# Editing a nanobody against TraF

The target is the conjugative transfer signal peptidase TraF from Succinivibrio.

Target sequence: MKTLLLTLLFLFLSATSYYLDIWFNITPSIPQGIYRLSKNENEIKNDSIILFCLNNKYAEIAKARKYISPGKCRKGLSPIGKHVIASYPDKVKINNNGIYINGKLVENTRPLPQDKEGRNLIHSELYKTLKQDEYIVASSKEDSFDSRYYGIIERKDIEGKLKEILVF

Starting nanobody, numbered sequentially rather than by an antibody scheme: QVQLVESGGGLVQPGGRLRLSCAASGFTLPPVFMQWYRQSPGTERELVAAILSDGSLIDYGDSVKGRFTISRDNAKTTVYLEMNSLKPEDTATYYCSAIANGYEYWGRGTQVTVSS

Computed backbone of the complex, before any changes:
């Protein structure tokens, strides 16, 4: 009896601990699966998957048009997971043709002119070398809602890196 | 109560000029994003121009680039559309739109007619 209760308590505490650190992804931007959130990561680099809050001026548009679900970010949006495709010291250009990294156009990053409801999608216009706290995120999907629209993601808005536990 | 009121429409000759205004009222802070759309009978609504609250990003529809200019008066929560070199194909109802507090608002529109 006591051994069973201790086992159940251990499983509950273990599940609670993993729940706090475990992130389930059901969005199309990164592979569906179970991820671990690694907070306070010292190095975020190209190809890292990050969890971040959209807190720049585009957040109000995303909220009004419901591009991102309501959530715990300070602008009232859910955190989103995306691949980092550029970081310091990459040179980035974003225009109506897409995202260029060090002079090379990234495939499938052309911004759509309108959303599914026929409303305009303002894309980012950007040409600079990234600073150490600046990142560009995108996916290979043509309809990804990423840096082609909202531009730079700053380190202060990044919750951490997502590390794969189980990808389906 | 939030209101968007468009004004400045009317009848004008080809090559003429008009200035549309959209006065936003009932907002406690200036809207983050303001836009002009237009719609002719039998067509879908199309973007004319858009501007962010800080003026950092301005967008124009392809058919009006170089002829129309959007601007904002930060003190009055008013957005303007300067229309130059008007063509018959610019004939439409022009609508103002604003995004604030997580909602998108629309005006009732103002008619612009470009005809001889």
């Amino acid at each position: 009896m006591k051994t069973l209760l201790l086992t159940l308590l251990f499983l509950f505490l273990s599940a609670t601990s993993y729940y706090l650190d475990i992130w389930f992804n059901i969005t199309p931007s990164i592979p569906q699966g179970i991820y671990r959130l690694s907070k306070n990561e010292n190095e975020i680099k190209n190809d890292s998957i990050i969890l971040f809050c959209l807190n720049n001026k585009y957040a109000e548009i995303a909220k009004a048009r419901k591009y991102i679900s309501p959530g715990k970010c300070r602008k009232g949006l859910s955190p989103i997971g995306k691949h980092v495709i550029a970081s310091y010291p990459d040179k980035v250009k974003i225009n109506n043709n897409g995202i260029y990294i060090n002079g090379k156009l990234v495939e499938n990053t052309r911004p759509l002119p309108q959303d599914k409801e026929g409303r305009n999608l303002i894309h980012s216009e950007l040409y600079k070398t990234l600073k150490q706290d600046e990142y560009i995120v995108a996916s290979s999907k043509e309809d990804s809602f990423d840096s082609r629209y909202y531009g730079i993601i700053e380190r202060k808005d990044i919750e951490g890196k997502l590390k794969e536990i189980l990808v389906f | 109560q939030v209101q968007l009121v468009e004004s400045g429409g009317g009848l004008v000759q080809p090559g003429g000029r008009l200035r549309l205004s959209c006065a936003a009222s009932g907002f406690t802070l200036p809207p983050v994003f303001m836009q002009w759309y237009r719609q002719s009978p039998g067509t879908e609504r199309e973007l004319v121009a858009a501007i962010l609250s800080d003026g950092s990003l301005i967008d124009y529809g392809d058919s009006v680039k170089g002829r129309f200019t959007i601007s904002r008066d930060n003190a009055k929560t008013t957005v303007y559309l300067e229309m130059n070199s008007l063509k018959p194909e610019d004939t439409a109802t022009y609508y103002c739109s604003a995004i604030a507090n997580g909602y998108e608002y629309w005006g009732r529109g103002t008619q612009v007619t470009v005809s001889s």

Nothing here is measured: all structures and effects on binding are computed.

## Round 1

Problem: Should I expect G102Q to boost binding?

Solution: No, expect a decline from the starting design. In the binder's CDR3, G102 only grazes target E60, K63 and A64, and with glutamine there the complex cannot be modelled reliably. Glycine may allow a close approach or a loop shape that a longer side chain prevents.

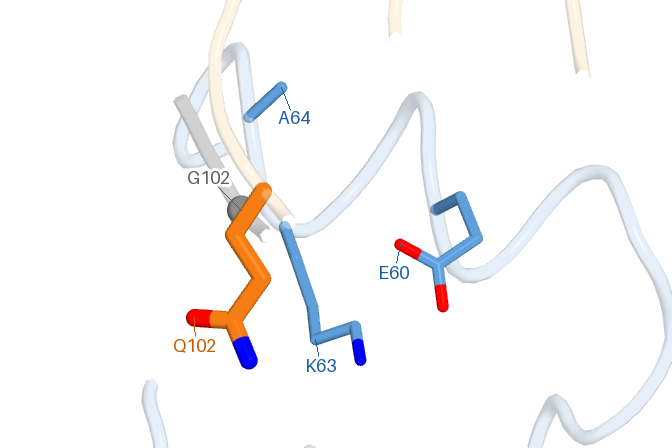
G102Q, with the old residue in gray, the new one in orange and target E60, K63 and A64 in blue. The close-ups each come from a single predicted structure, whose polar contacts are dashed; the text follows the consensus of the predictions, so the two can differ.

## Round 2

Problem: What would you expect if V32K/Q35K were applied to the binder?

Solution: Expect weaker binding, most likely. In the starting CDR1, V32 rests against target E60 and Q35 hydrogen-bonds to target R65. The variant has no dependable pose. A lysine at 35 could repel the positively charged R65, but neither edit is tested alone.

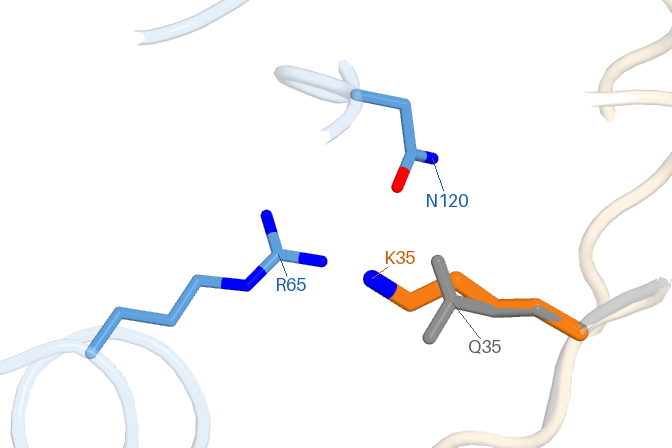
Q35K laid onto the earlier design's pose, with target R65 and N120.

## Round 3

Problem: What does L57R do to predicted affinity for the target?

Solution: It raises predicted affinity, making this the best design so far. In CDR2, L57 packs against target I122. Arginine keeps that contact, reaches target H123 and E125, and hydrogen-bonds to the H123 backbone, while binder Y37 loses a hydrogen bond to target N120. The longer, polar side chain may suit this loop, though removing leucine could itself be part of the benefit.

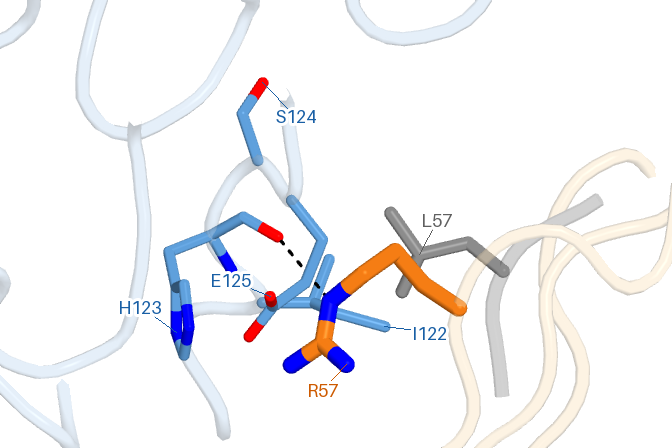
L57R with target I122, H123, S124 and E125.

## Round 4

Problem: Should I expect I58T/D59L/N101S to boost binding of the L57R design?

Solution: No, a decline is likely. Binder L59 packs against target N120 and I122, where aspartate only brushed N120. Binder T58 just reaches I122, and S101 keeps the backbone hydrogen bond to target E60.

Elsewhere, binder F33, Q35 and Y37 gain contacts with N120, but R57 loses its packing and hydrogen bond with target H123. The new contacts apparently do not make up for what is lost, and no single edit can be blamed.

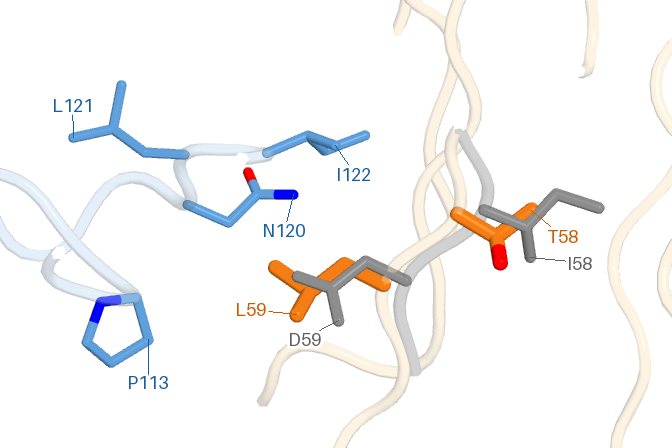
I58T/D59L with target P113, N120, L121 and I122.

## Round 5

Problem: What would you expect if the L57R design carried D54E/I99K/Y103T?

Solution: Expect much weaker binding. Beforehand, binder D54 forms a salt bridge with target K57, I99 lies against target E60, I61 and A64, and Y103 skims A64. Afterwards, no trustworthy pose emerges. Putting a charged lysine against the nonpolar I61 and A64 is a plausible cause, although the other edits may contribute.

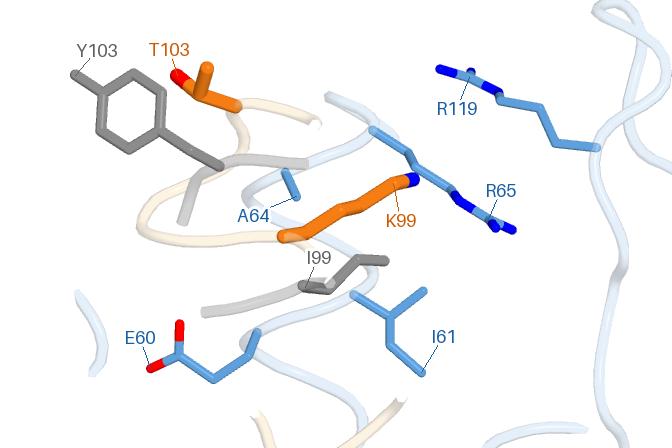
I99K/Y103T laid onto the earlier design's pose, with target E60, I61, A64, R65 and R119.

## Round 6

Problem: What does L52F do to predicted affinity?

Solution: It leaves predicted affinity about unchanged and is not carried forward. In CDR2, L52 makes only glancing contact with target I61 and I122. The larger phenylalanine ring packs against both, and against target K57 and Y58. Meanwhile, binder V32 loses its packing with target K57, as does binder R57 with target H123, so gains and losses may cancel.

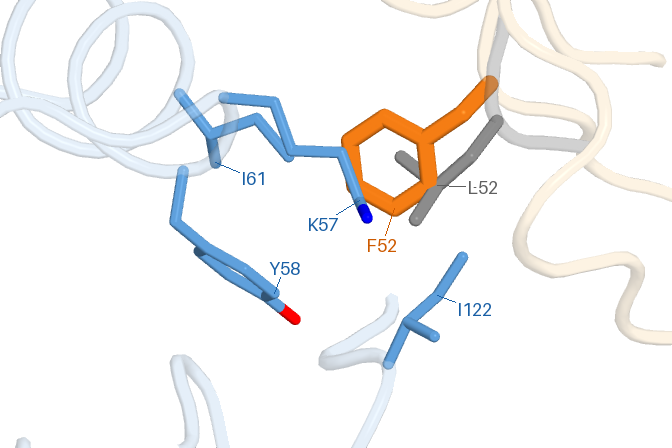
L52F with target K57, Y58, I61 and I122.

## Round 7

Problem: Should I expect D59L by itself to boost binding of the L57R design?

Solution: No, expect a decline. Binder position 59 trades a faint contact with target N120 for packing against target I122. Binder F33 also gains packing with N120, and R57 a hydrogen bond to target H123. These gains do not explain the result. Perhaps aspartate suits the polar surroundings of N120 better than leucine does.

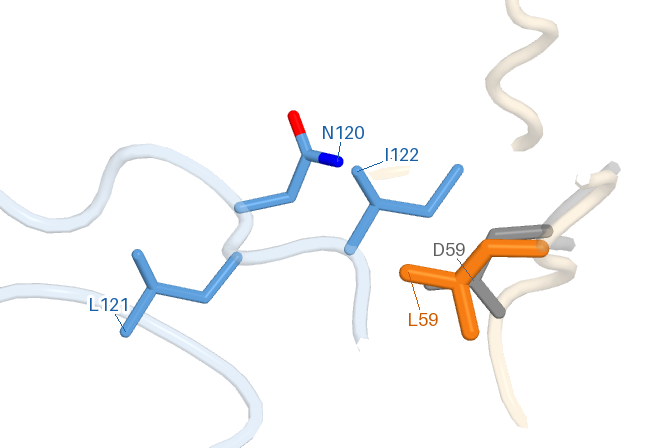
D59L with target N120, L121 and I122.

## Round 8

Problem: What would you expect if L52F/D59L were applied together?

Solution: Expect far weaker binding than with L57R alone. Binder F52 again spans target K57, Y58, I61 and I122, and L59 again meets I122, but binder I99 loses its packing against target A64. Since L52F alone is neutral and D59L alone costs less, the two hydrophobic replacements may fit poorly together around I122.

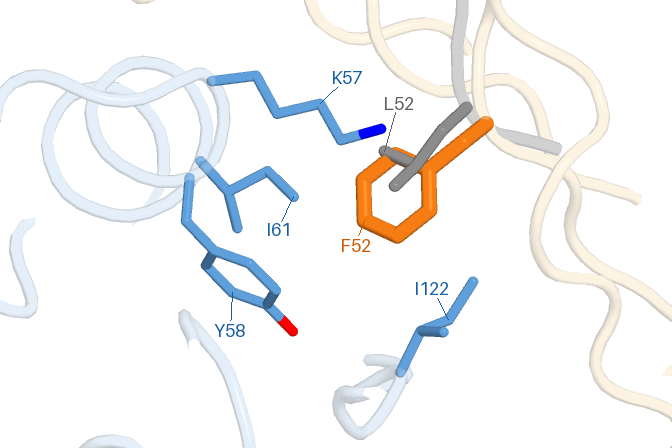
L52F with target K57, Y58, I61 and I122.

## Round 9

Problem: What does F33Y/D59L do to predicted affinity?

Solution: It lowers predicted affinity sharply. In the best design so far, F33 of CDR1 sits against target I61 and I122, and D59 lightly touches target N120. The variant cannot be placed with confidence, so its contacts are unknown. D59L is already unfavorable alone, which makes this a poor test of tyrosine at 33.

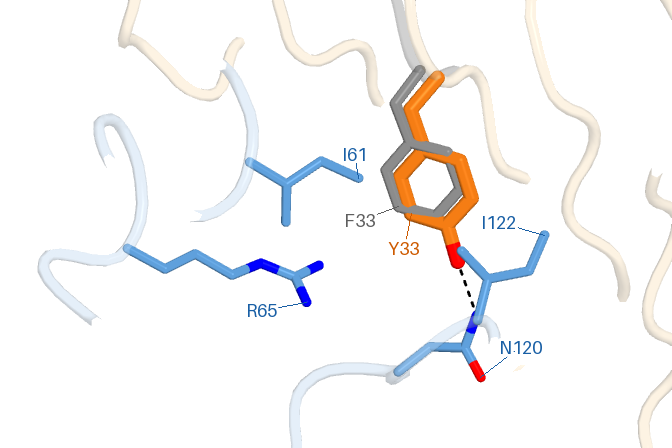
F33Y with target I61, R65, N120 and I122.

## Round 10

Problem: Should I expect F33V/I99V/A100G to boost binding?

Solution: No, expect little change, and the edits are not kept. Binder V33 retains phenylalanine's contacts with target I61 and I122. The shorter V99 keeps target I61 but gives up E60 and A64, while binder position 100 still only grazes E60. Binder D59 gains a hydrogen bond to target N120, which may offset the lost packing. Smaller nonpolar side chains seem tolerable in this combination.

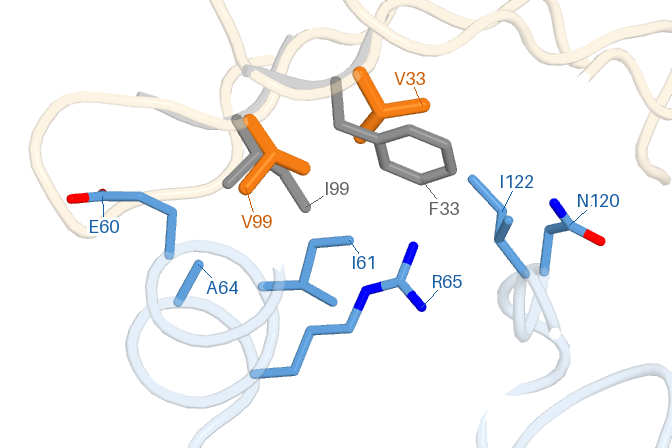
F33V/I99V with target E60, I61, A64 and I122.

## Round 11

Problem: What would you expect if A50V/S53G/Y103W were applied?

Solution: Expect a large drop in binding. The original residues make only light contact: A50 with target N120, S53 with target K57 and Y103 with target A64. The variant yields no reliable pose. Added bulk at 50 or 103 might crowd the interface, or glycine might loosen CDR2, but the contacts do not settle the matter.

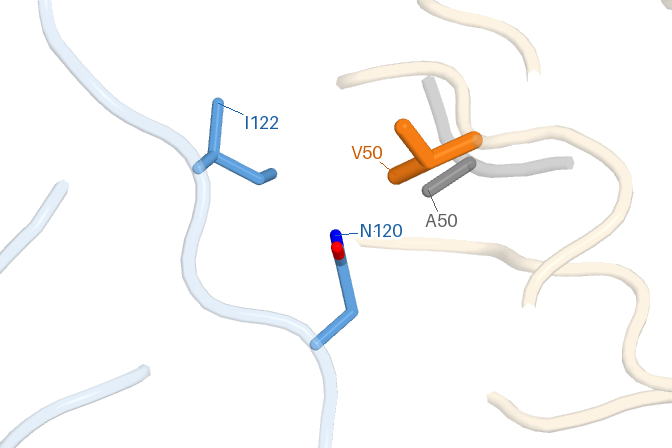
A50V with target N120 and I122.

## Round 12

Problem: What does F33Y/M34V/L52F do to predicted affinity?

Solution: It raises predicted affinity, and these edits join L57R in the best design so far. Binder Y33 keeps the ring's packing against target I61 and I122, adds L121, and hydrogen-bonds to N120 and the I122 backbone. Binder F52 covers target K57, Y58, I61 and I122, while position 34 has no lasting target contact before or after. Binder A50 gains packing with I122, although V32 loses it with target K57 and R57 with target H123.

Tyrosine seems well matched to this spot, offering a ring to the isoleucines and a hydroxyl to the loop's polar groups. Unlike in round 9, binder D59 is retained. Still, the gain belongs to the combination, since neither F33Y nor M34V is tested alone.

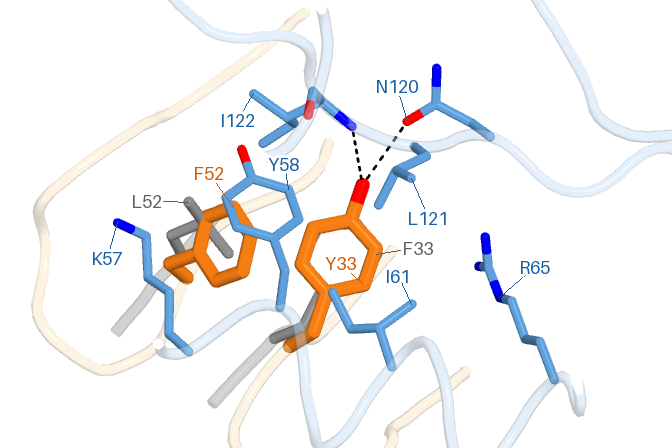
F33Y/L52F with target K57, Y58, I61, N120, L121 and I122.

## Round 13

Problem: Should I expect Y33T to boost binding of this design?

Solution: No, expect a steep decline. The edit removes the ring that lies against target I61, L121 and I122, along with the group that hydrogen-bonds to N120 and the I122 backbone, and the pose becomes uncertain. Threonine's own hydroxyl probably cannot reach as far. Size alone may not explain the loss, because the similarly small but nonpolar valine is tolerated among the edits of round 10.

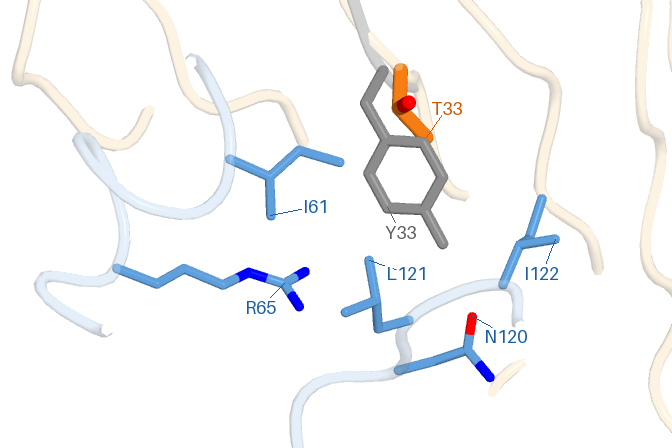
Y33T laid onto the earlier design's pose, with target I61, N120, L121 and I122.

## Round 14

Problem: What would you expect if R57G/I58T were applied?

Solution: Expect stronger binding, probably, and both edits are carried forward. Glycine gives up arginine's packing against target I122 and E125 and its hydrogen bond to the H123 backbone, leaving only slight contact with I122. Binder position 58 skims I122 before and after.

The contact gained is next door, where binder D59 now hydrogen-bonds to target N120. Smaller residues may let CDR2 settle into a better position, though the two edits cannot be separated. Arginine's contacts appear dispensable in this setting.

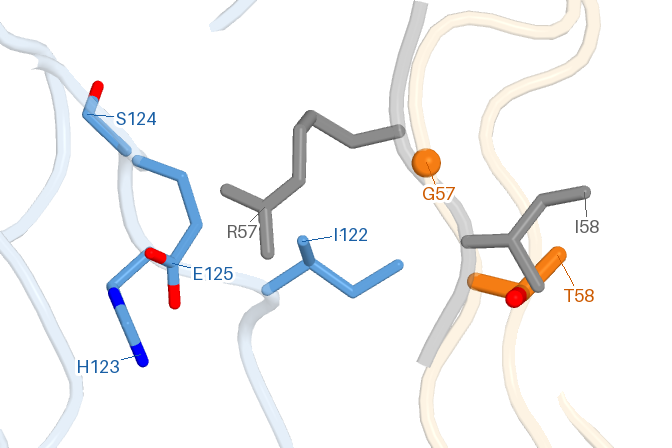
R57G/I58T with target I122, H123, S124 and E125.

## Round 15

Problem: What does F52Y do to predicted affinity?

Solution: It lowers predicted affinity greatly. Tyrosine meets the same target residues as phenylalanine: K57, Y58, I61 and I122. However, binder Y33 loses its packing with target L121 and its hydrogen bond to the I122 backbone. The extra hydroxyl may be hard to accommodate on this largely nonpolar patch, disturbing the nearby Y33.

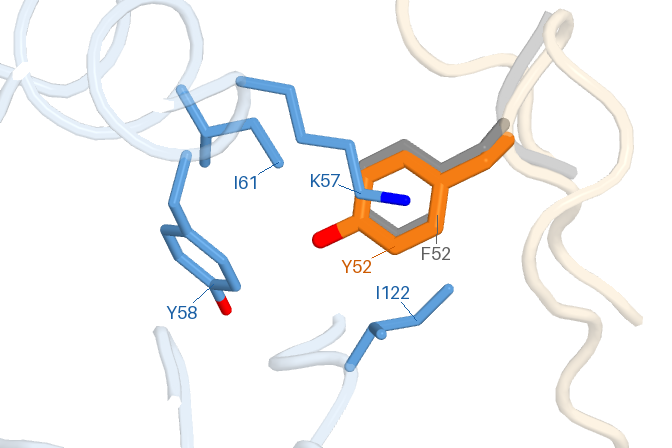
F52Y with target K57, Y58, I61 and I122.

## Round 16

Problem: Should I expect V32T/S56N/I99P to boost binding?

Solution: No, expect a large decline, with the binder modelled in a different pose. Binder T32 only brushes target E60, where valine packed against it, and N56 loses serine's hydrogen bond to target K57. Binder P99 keeps none of isoleucine's packing with target E60, I61, A64 and R65. Proline may reshape CDR3, but contact with the target helix is reduced at every edited position, so the cause may be shared.

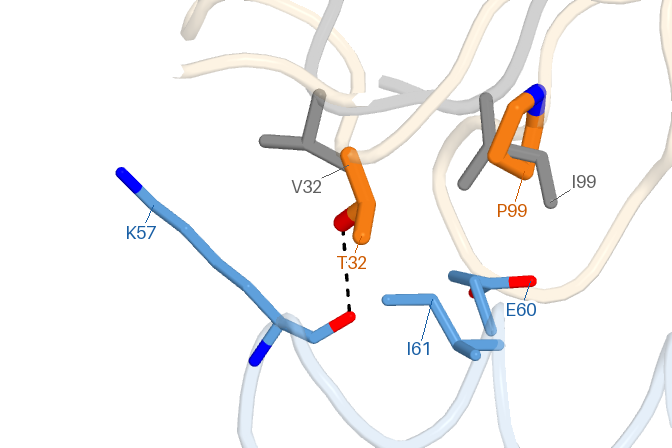
V32T/I99P, with the old binder laid onto the new pose beside target K57, E60 and I61.

## Round 17

Problem: What would you expect if Y103K were applied?

Solution: Expect roughly unchanged binding, so tyrosine stays. Either side chain at this CDR3 position makes only marginal contact with target A64. That an aromatic ring can give way to a positive charge suggests a peripheral, mostly exposed site.

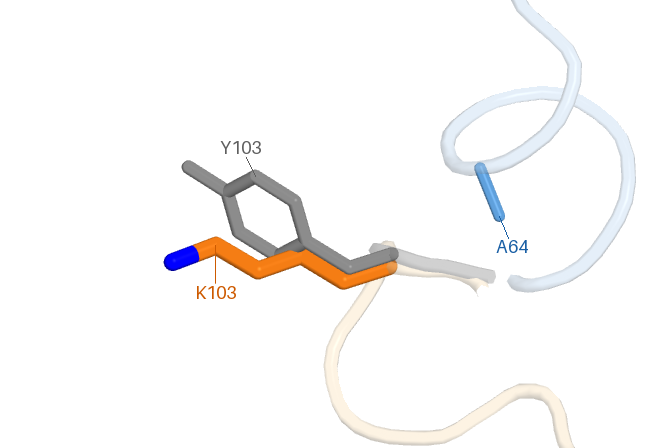
Y103K with target A64.

## The resulting design

The best design overall comes from round 14 and carries F33Y/M34V/L52F/L57G/I58T relative to the start. It is predicted to bind far better than the starting nanobody, and its interface is modelled with confidence.

Final sequence: QVQLVESGGGLVQPGGRLRLSCAASGFTLPPVYVQWYRQSPGTERELVAAIFSDGSGTDYGDSVKGRFTISRDNAKTTVYLEMNSLKPEDTATYYCSAIANGYEYWGRGTQVTVSS

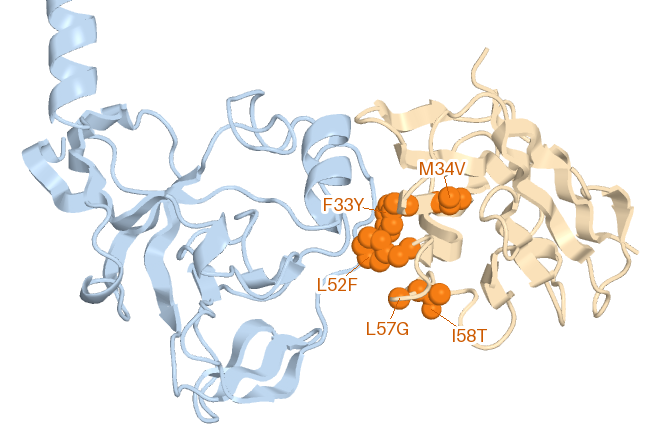
The whole final complex, with the target in pale blue, the binder in pale orange and side chains that differ from the start as orange spheres.

## What this target wants from a binder

The predictions favor a binder that bridges the target's helix around I61 and its loop around I122. Binder Y33 and F52 touch both isoleucines, with tyrosine at 33 supplying hydrogen bonds to the loop and a ring without a hydroxyl preferred at 52. Their benefit appears together with M34V. A nonpolar side chain such as isoleucine at binder 99 covers the helix, and aspartate at 59 hydrogen-bonds to target N120, apparently helped by the smaller G57 and T58 beside it.

Polar contacts surround this center in the modelled complex. Binder D54 and S56 engage target K57, binder Q35 meets target R65, and binder E104 forms salt bridges with target R65 and R119. The backbone of binder N101 and G102 hydrogen-bonds to target E60, while framework Y37 and R45 bond to the target backbone at N120 and E117, respectively.

The predictions disfavor the single edits Y33T, F52Y, D59L and G102Q. They also disfavor combinations that put lysine at binder 32 and 35, lysine or proline at 99, or more bulk at 50 and 103, although individual blame there is uncertain. Extra contact alone is a poor guide: the favored design pairs nonpolar packing on target I61 and I122 with polar partners for N120 and the charged residues around them.